Q: The target is the bacterial flagellar basal-body rod protein FlgF: MDSIYSLMSALKGQQRQMDAVANNLANTETPGYKKDSVLFREMFSEYAEQDRESDQESFAHEEFMSPLGRGHTSYVMPDHVSPRMTTGRITPTNSPFDLALQTDGFFTVESDRGLAYSRNGRFLRDAAGYLVTGNGERVMGYNGPIQAKGKHFSVGTDGTVLVDNQKVDVLKIVRFEQPDRLTKMGNNLFVPSSDAQAPILQKEPLIQQGVFEGSNVDPVQELTEMINLNRHYDAAQRALRGNDELTEQAITIARI

The starting nanobody, numbered sequentially along its chain, is: QVQLQESGGGLVQAGGSLRLSCTTSGFTSSNFIMSWFRQAPGEEREFVGEIFWSIDFTRYADSVKGRFTISRDNAKNTFYLQMNSLKTEDTAVYYCARDDDLYDSTAAEYYDPWGQGTQVTVSS

Co-folded model of the target and the binder:
């Protein structure tokens, strides 16, 4: 019975990882995209706690029980999908509305569901003159939505926004203490979880105009991971099928 | 440690004006937010307005926007709240507070330290 729970846990974790890899592959060309990773929370019986207290040496057993890592009645359950916040490749353009953050942090935008955050600095100017994302979310400064109506739009390295050589606002760049706790809300936007601390104003951002940050997905690495996950999934399915067949054979023999 | 002291409170007629001061000691950097909060009896502290010190940017609660003005004097390490067109509902204890961590929030829990408060009473 414990081996069935371990196999079910591994299958569930592998399904979540395959979904994450598929999403990552679909977004290898998406500006500012941060790849998904499945975070696992260790779920185990009281026996696993006792084993940790008595022995501190045995990483040698991890090979046998990886990803479980202990060799006892423990298992790992998926906890949630979390974005990995490593920096993507910087791609130069000649658009004054393309920006990239060279420091950690996020652009602040206003979505229909409230404030949201993004590493995607590929902006546009809408018909009303506002600086917006490709989906029309308004880019926020300290004074509210950035008004970029004018002939010359420039952004200083500190986030100062100039329109026709007059300061109109400063881009609101924020960071989070635990950025891997952000959730994706769609449209390549992030929001903090309901129990997260407020965003922290980035006092010294470094912003480069005329470039954008690309995806942090490596498609070769993701394809390799997909192959490995398919192999582990097939092995777990064969183990479950073998268990069912042995049980049926035992019943058949007893009838004789 | 940073210490804050408010002054300038008192009794004023409705429609009048009052200027609060908050003097701070122990400045460690220019990267902080200074805020005014107020607390009417039996109520929670309410955000009034703030200044992002290093960029000299201010924002205000909707209930006081256009009537209250925040300013600073770096030479005196003093942070001001100019209150005009006062209403009886502006009666409260006014606190200044500081956020050195630069949280983008008006919730009182993100501010430390706090002043002792100064009473403002607006009579009709």
């Amino acid at each position: 019975m414990d081996s069935i729970y371990s196999l079910m846990s591994a299958l569930k974790g592998q399904q979540r990882q395959m979904d994450a890899v598929a999403n990552n592959l679909a977004n290898t060309e998406t500006p500012g995209y941060k790849k998904d990773s499945v975070l696992f929370r260790e779920m185990f019986s009281e026996y696993a706690e006792q084993d940790r207290e008595s022995d501190q040496e045995s990483f040698a057993h991890e090979e046998f029980m990886s990803p479980l890592g202990r060799g006892h009645t423990s298992y790992v359950m998926p906890d949630h999908v979390s974005p990995r916040m490593t920096t993507g490749r910087i791609t130069p353009t000649n658009s004054p509305f393309d920006l990239a953050l060279q420091t950690d942090g996020f652009f602040t935008v206003e979505s229909d569901r409230g404030l949201a955050y993004s590493r995607n600095g590929r902006f546009l100017r809408d018909a009303a003159g506002y600086l917006v994302t490709g989906n029309g979310e308004r880019v926020m400064g300290y004074n509210g939505p950035i008004q970029a109506k004018g002939k010359h739009f420039s952004v200083g390295t500190d986030g100062t926004v100039l329109v026709d050589n007059q300061k109109v606002d400063v881009l609101k760049i924020v960071r989070f203490e635990q950025p891997d706790r952000l959730t994706k809300m769609g449209n390549n936007l992030f929001v903090p979880s309901s129990d997260a601390q407020a965003p922290i104003l980035q006092k010294e951002p470094l912003i480069q105009q005329g470039v954008f940050e690309g995806s942090n997905v490596d498609p070769v690495q993701e394809l390799t991971e997909m192959i490995n996950l398919n192999r582990h999934y097939d092995a777990a399915q064969r183990a479950l099928r073998g268990n069912d067949e042995l049980t049926e054979q035992a019943i058949t023999i007893a009838r004789i | 440690q940073v210490q804050l002291q408010e002054s300038g409170g008192g009794l004023v007629q409705a429609g009048g004006s009052l200027r609060l001061s908050c003097t701070t000691s122990g400045f460690t950097s220019s990267n902080f937010i200074m805020s005014w909060f107020r607390q009417a009896p039996g109520e929670e502290r309410e955000f009034v307005g703030e200044i992002f010190w290093s960029i000299d940017f201010t924002r205000y609660a909707d209930s006081v926007k256009g009537r209250f003005t925040i300013s600073r004097d770096n030479a005196k390490n003093t942070f001001y709240l100019q209150m005009n067109s006062l209403k009886t509902e502006d009666t409260a204890v006014y606190y200044c507070a500081r956020d050195d961590d630069l949280y983008d929030s008006t919730a009182a829990e993100y501010y430390d330290p706090w002043g002792q408060g100064t009473q403002v009473t607006v009579s009709s």

A: All structures and binding effects discussed here are computed predictions, not experimental measurements.

Q: What happens with D101W/L102F in the binder's CDR3?

A: D101 only grazes target I200, while L102 makes a backbone hydrogen bond with target L201 and rests against K203. Computed binding drops sharply, and no reliable pose emerges. Larger aromatic side chains may crowd the loop, though their separate effects are unknown.

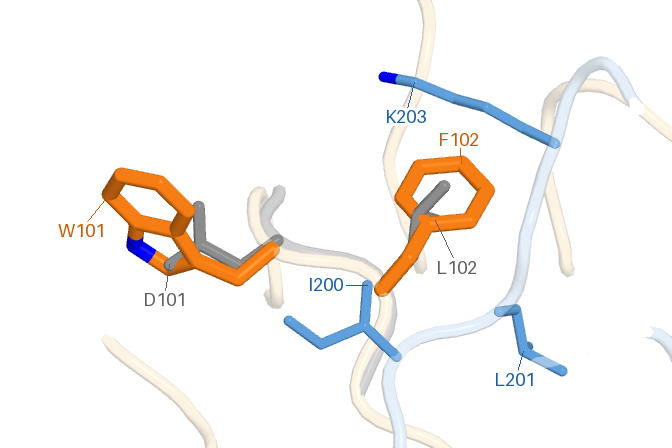
D101W/L102F near target I200, L201 and K203, with old side chains gray, new ones orange and target residues blue. The close-ups each come from a single predicted structure, whose polar contacts are dashed; only those that persist from model to model count as bonds in the text.

Q: And L102Q alone?

A: This replaces the same leucine beside target L201 and K203. The candidate ranks far lower and cannot be placed confidently. Glutamine could make the same backbone bond, so leucine's shape or hydrophobicity probably matters too.

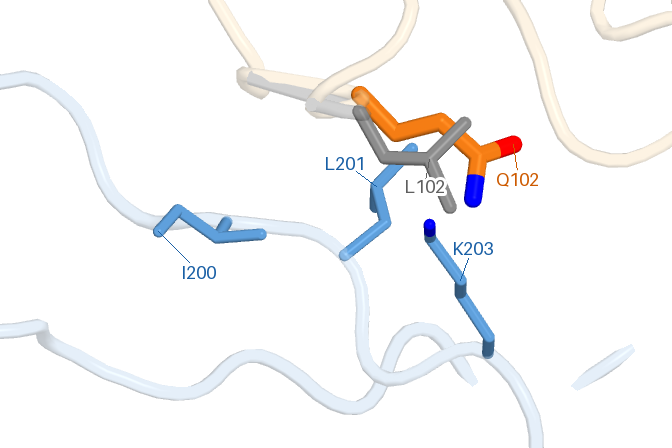
L102Q beside target I200, L201 and K203.

Q: What about I33Y/F57Y?

A: I33, in CDR1, brushes target L201, and F57, in CDR2, lies against target Y142 and N143. The modelled interface deteriorates badly. Without a dependable pose, contacts cannot show which tyrosine is responsible.

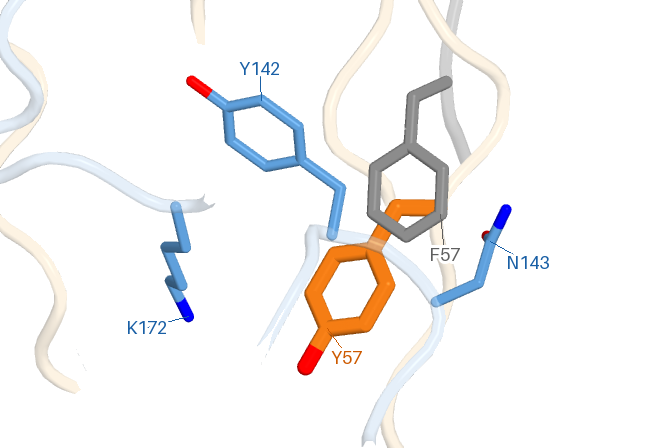
F57Y near target Y142, N143 and K172.

Q: How does L102Y/Y103T fare?

A: Besides the leucine at target L201 and K203, this replaces Y103, which hydrogen-bonds to target E177 and Q197 and lies along Q197, A198 and I200. It ranks far lower, with no convincing placement. Adding bulk at one position while removing it next door may spoil the loop's fit.

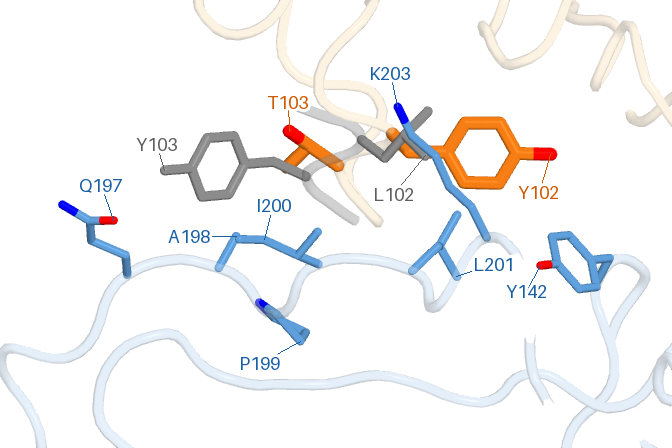
L102Y/Y103T with target Y142, Q197 through L201, and K203.

Q: What does Y103L do by itself?

A: It removes the tyrosine that bonds to target E177 and Q197. Computed binding goes down steeply, leaving the pose uncertain. Leucine's side chain cannot form hydrogen bonds, suggesting that hydrophobic contact alone is insufficient here.

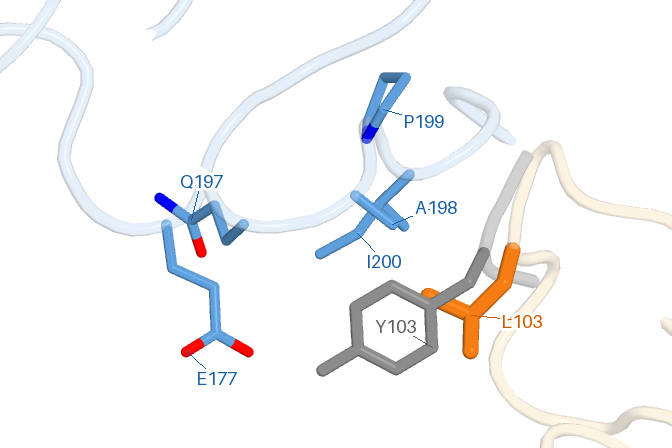
Y103L near target E177, Q197, A198 and I200.

Q: And F57I?

A: The phenylalanine sits against target Y142 and N143. With isoleucine the modelled interface improves, and this becomes the working design. I57 touches target Y142 and V170, and binder I55 now reaches V170 too. A smaller, branched side chain may fit this hydrophobic patch more closely.

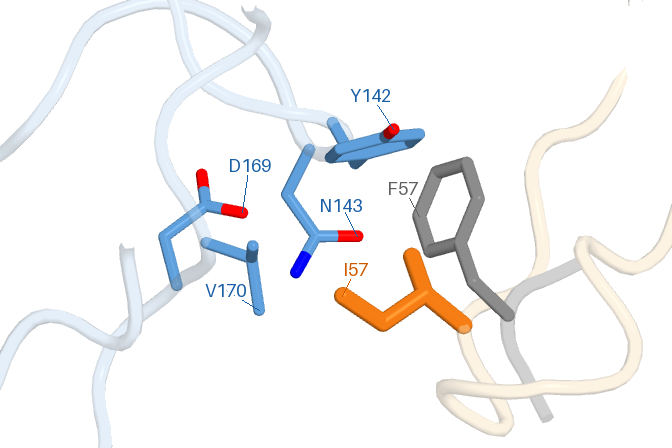
F57I among target Y142, N143 and V170.

Q: What comes of L102N/D104E?

A: L102 pairs with the backbone of target L201. D104 forms a salt bridge with target K172, contacts L201 and shares a backbone hydrogen bond with P199. The candidate ranks far below the working design. Yet these interactions all persist, and N102 adds packing against target L201, so the contacts do not explain the loss.

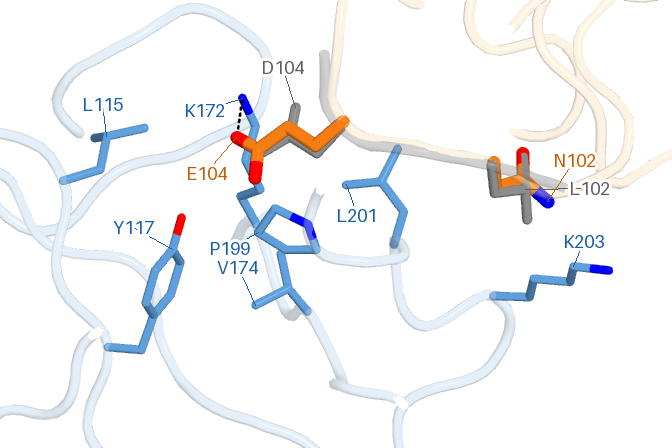
L102N/D104E near target K172, P199, L201 and K203.

Q: How about L102F/Y103G/Y110F, all in CDR3?

A: L102 meets target L201 and K203, Y103 covers target Q197, A198 and I200, and Y110 leans on target A198 and hydrogen-bonds to its backbone. Computed binding falls heavily, with no trustworthy pose. Losing both tyrosine hydroxyls and making the loop more flexible could contribute, as could replacing the leucine.

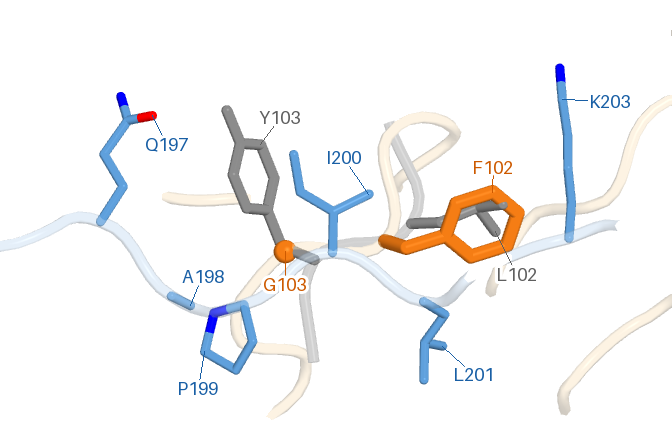
L102F/Y103G laid onto the earlier design's pose, near target Q197 through L201 and K203.

Q: What if the only change is Y103R?

A: In the working design, the tyrosine bonds to target Q197 and contacts A198 and I200. Arginine ranks lower and is not kept. It preserves those contacts while adding a salt bridge to target E177 and a hydrogen bond to the A198 backbone. The decline is therefore unexplained: extra contacts need not mean better predicted binding.

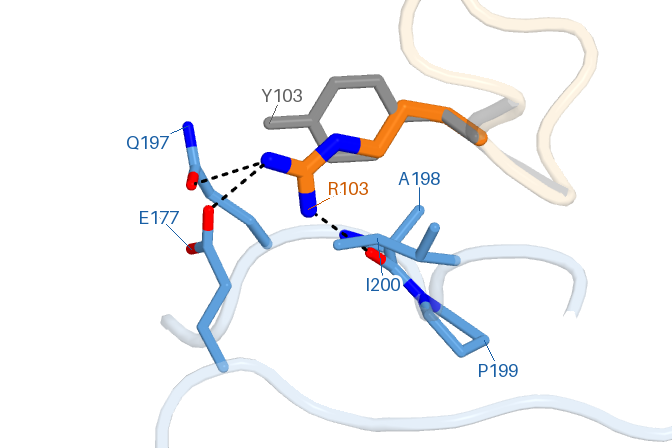
Y103R beside target E177, Q197, A198 and I200.

Q: Where does N31D/R59T land?

A: N31, in CDR1, touches target K203, while R59, in CDR2, holds its positive charge near target K172. Computed binding goes up, and both changes join the working design. D31 still touches K203, and T59 only skims target Y142 and N143. Relieving repulsion and placing an acid near a lysine are both plausible benefits, but neither is tested alone.

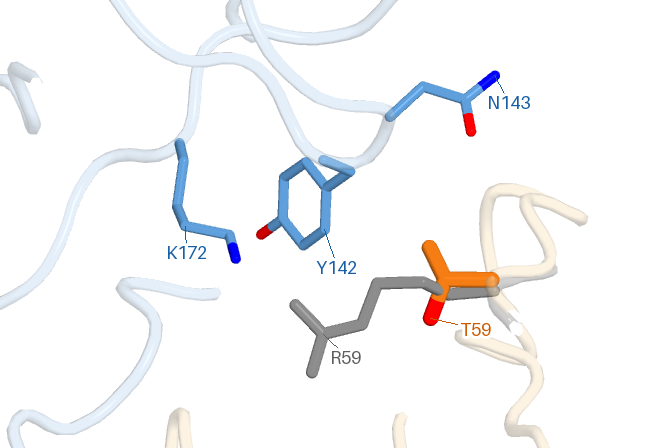
R59T near target Y142, N143 and K172.

Q: And Y103L/Y110K?

A: These tyrosines hydrogen-bond to target Q197 and the A198 backbone, respectively. The modelled interface deteriorates severely, and the binder has no clear placement. This echoes Y103L alone, so the lysine's own effect is unclear.

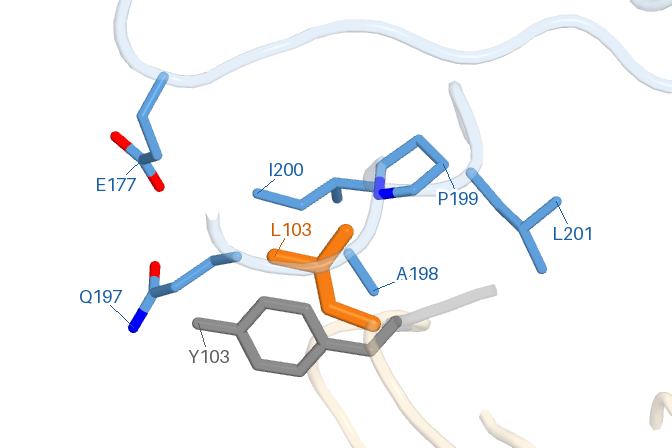
Y103L laid onto the earlier design's pose, near target E177 and Q197 through L201.

Q: What happens with I55R/T58F/Y103R?

A: In CDR2, I55 contacts target Y142 and V170, and T58 scarcely reaches target N143. Y103 still lies along target Q197, A198 and I200. This candidate ranks higher and becomes the working design.

R55 hydrogen-bonds to the backbones of target D158 and Q202 and rests against K203 and P205. F58 bonds through its own backbone to target N143, R103 again adds the links to target E177 and A198, and binder F52 gains contact with target K203. Since Y103R alone ranks lower in an earlier design, the gain may come from CDR2 or depend on the combination.

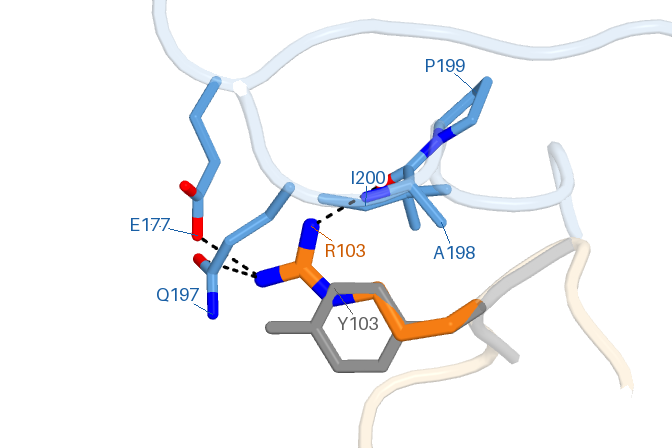
Y103R with target E177 and Q197 through I200.

Q: What about F52M/I57M/Y110I?

A: F52, in CDR2, spans target Y142, L201 and K203; I57 meets target Y142 and V170; Y110 bonds to target A198. Computed binding goes far down. M57 keeps both partners, but M52 retains only K203, and I110 makes no lasting contact. Binder R55 also loses target Q202 and P205, and binder L102 loses K203. The two aromatic rings may help seat the surrounding loops.

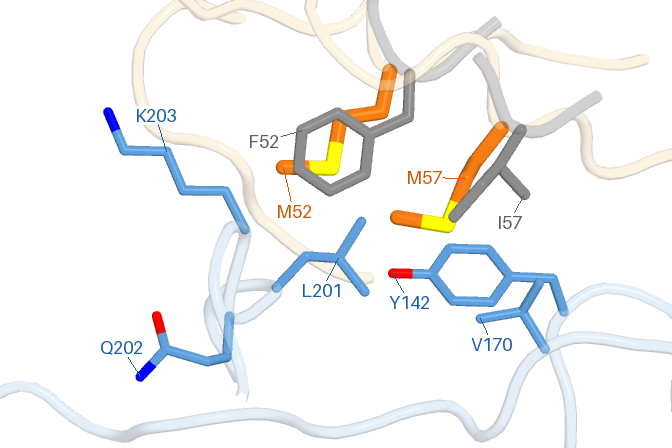
F52M/I57M near target Y142, V170, L201 and K203.

Q: And R55M/I57W/R103H?

A: R55 bonds to target D158 and Q202, I57 lies against target Y142 and V170, and R103 engages target E177, Q197, A198 and I200. The candidate ranks much lower. W57 holds the same partners, but M55 has no stable contact, H103 touches only A198, and binder F58 loses its bond to target N143. Losing the arginines' reach and hydrogen bonds is a likely cause, though tryptophan's bulk may also shift CDR2.

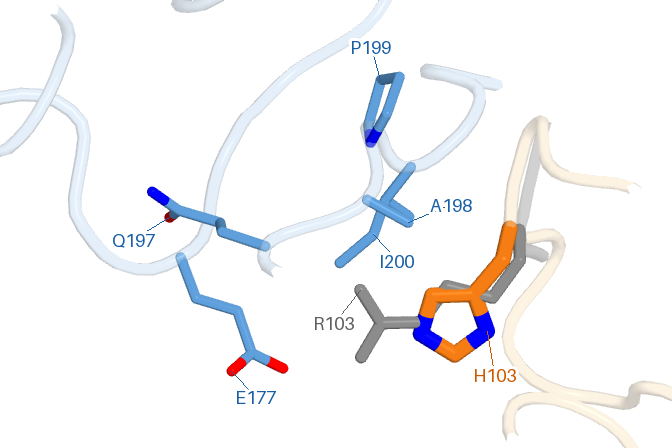
R103H near target E177, Q197, A198 and I200.

Q: Which design is best overall?

A: The one carrying N31D/I55R/F57I/T58F/R59T/Y103R ranks far above the start and has a confidently predicted interface. Its sequence is: QVQLQESGGGLVQAGGSLRLSCTTSGFTSSDFIMSWFRQAPGEEREFVGEIFWSRDIFTYADSVKGRFTISRDNAKNTFYLQMNSLKTEDTAVYYCARDDDLRDSTAAEYYDPWGQGTQVTVSS

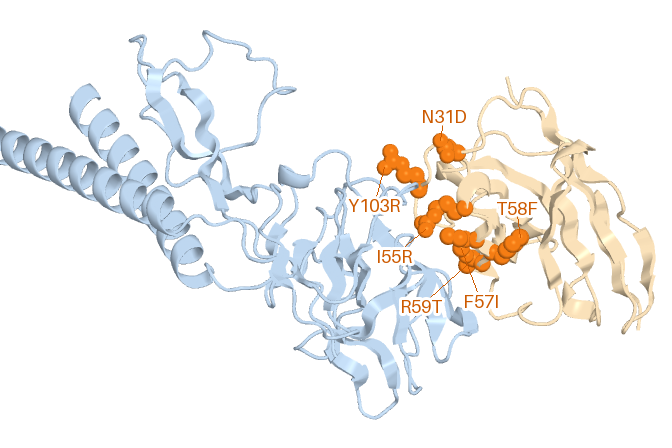
The whole final complex, with the target pale blue, the binder pale orange and side chains that differ from the start as orange spheres.

Q: What does this target want from a binder?

A: The predictions favor a CDR3 that pairs with the backbone of target P199 and L201. On the binder, that means leucine at 102, aspartate at 104 facing target K172, and tyrosine at 110 bonding to target A198. Position 103 suits a long side chain that can hydrogen-bond to target Q197: tyrosine, or arginine alongside the other retained changes.

In CDR2, they favor aromatic F52 and compact, hydrophobic I57 around target Y142, with R55 reaching the target backbone and F58's backbone meeting target N143. Near the target's lysines, they favor neutral T59 and acidic D31, which forms a salt bridge with target K203 in the final model.

Only positions 57, 102 and 103 are tested singly, so the other preferences are less certain. The predictions argue against replacing L102, putting short or purely hydrophobic side chains at 103 and, more tentatively, placing positive charge beside target K172.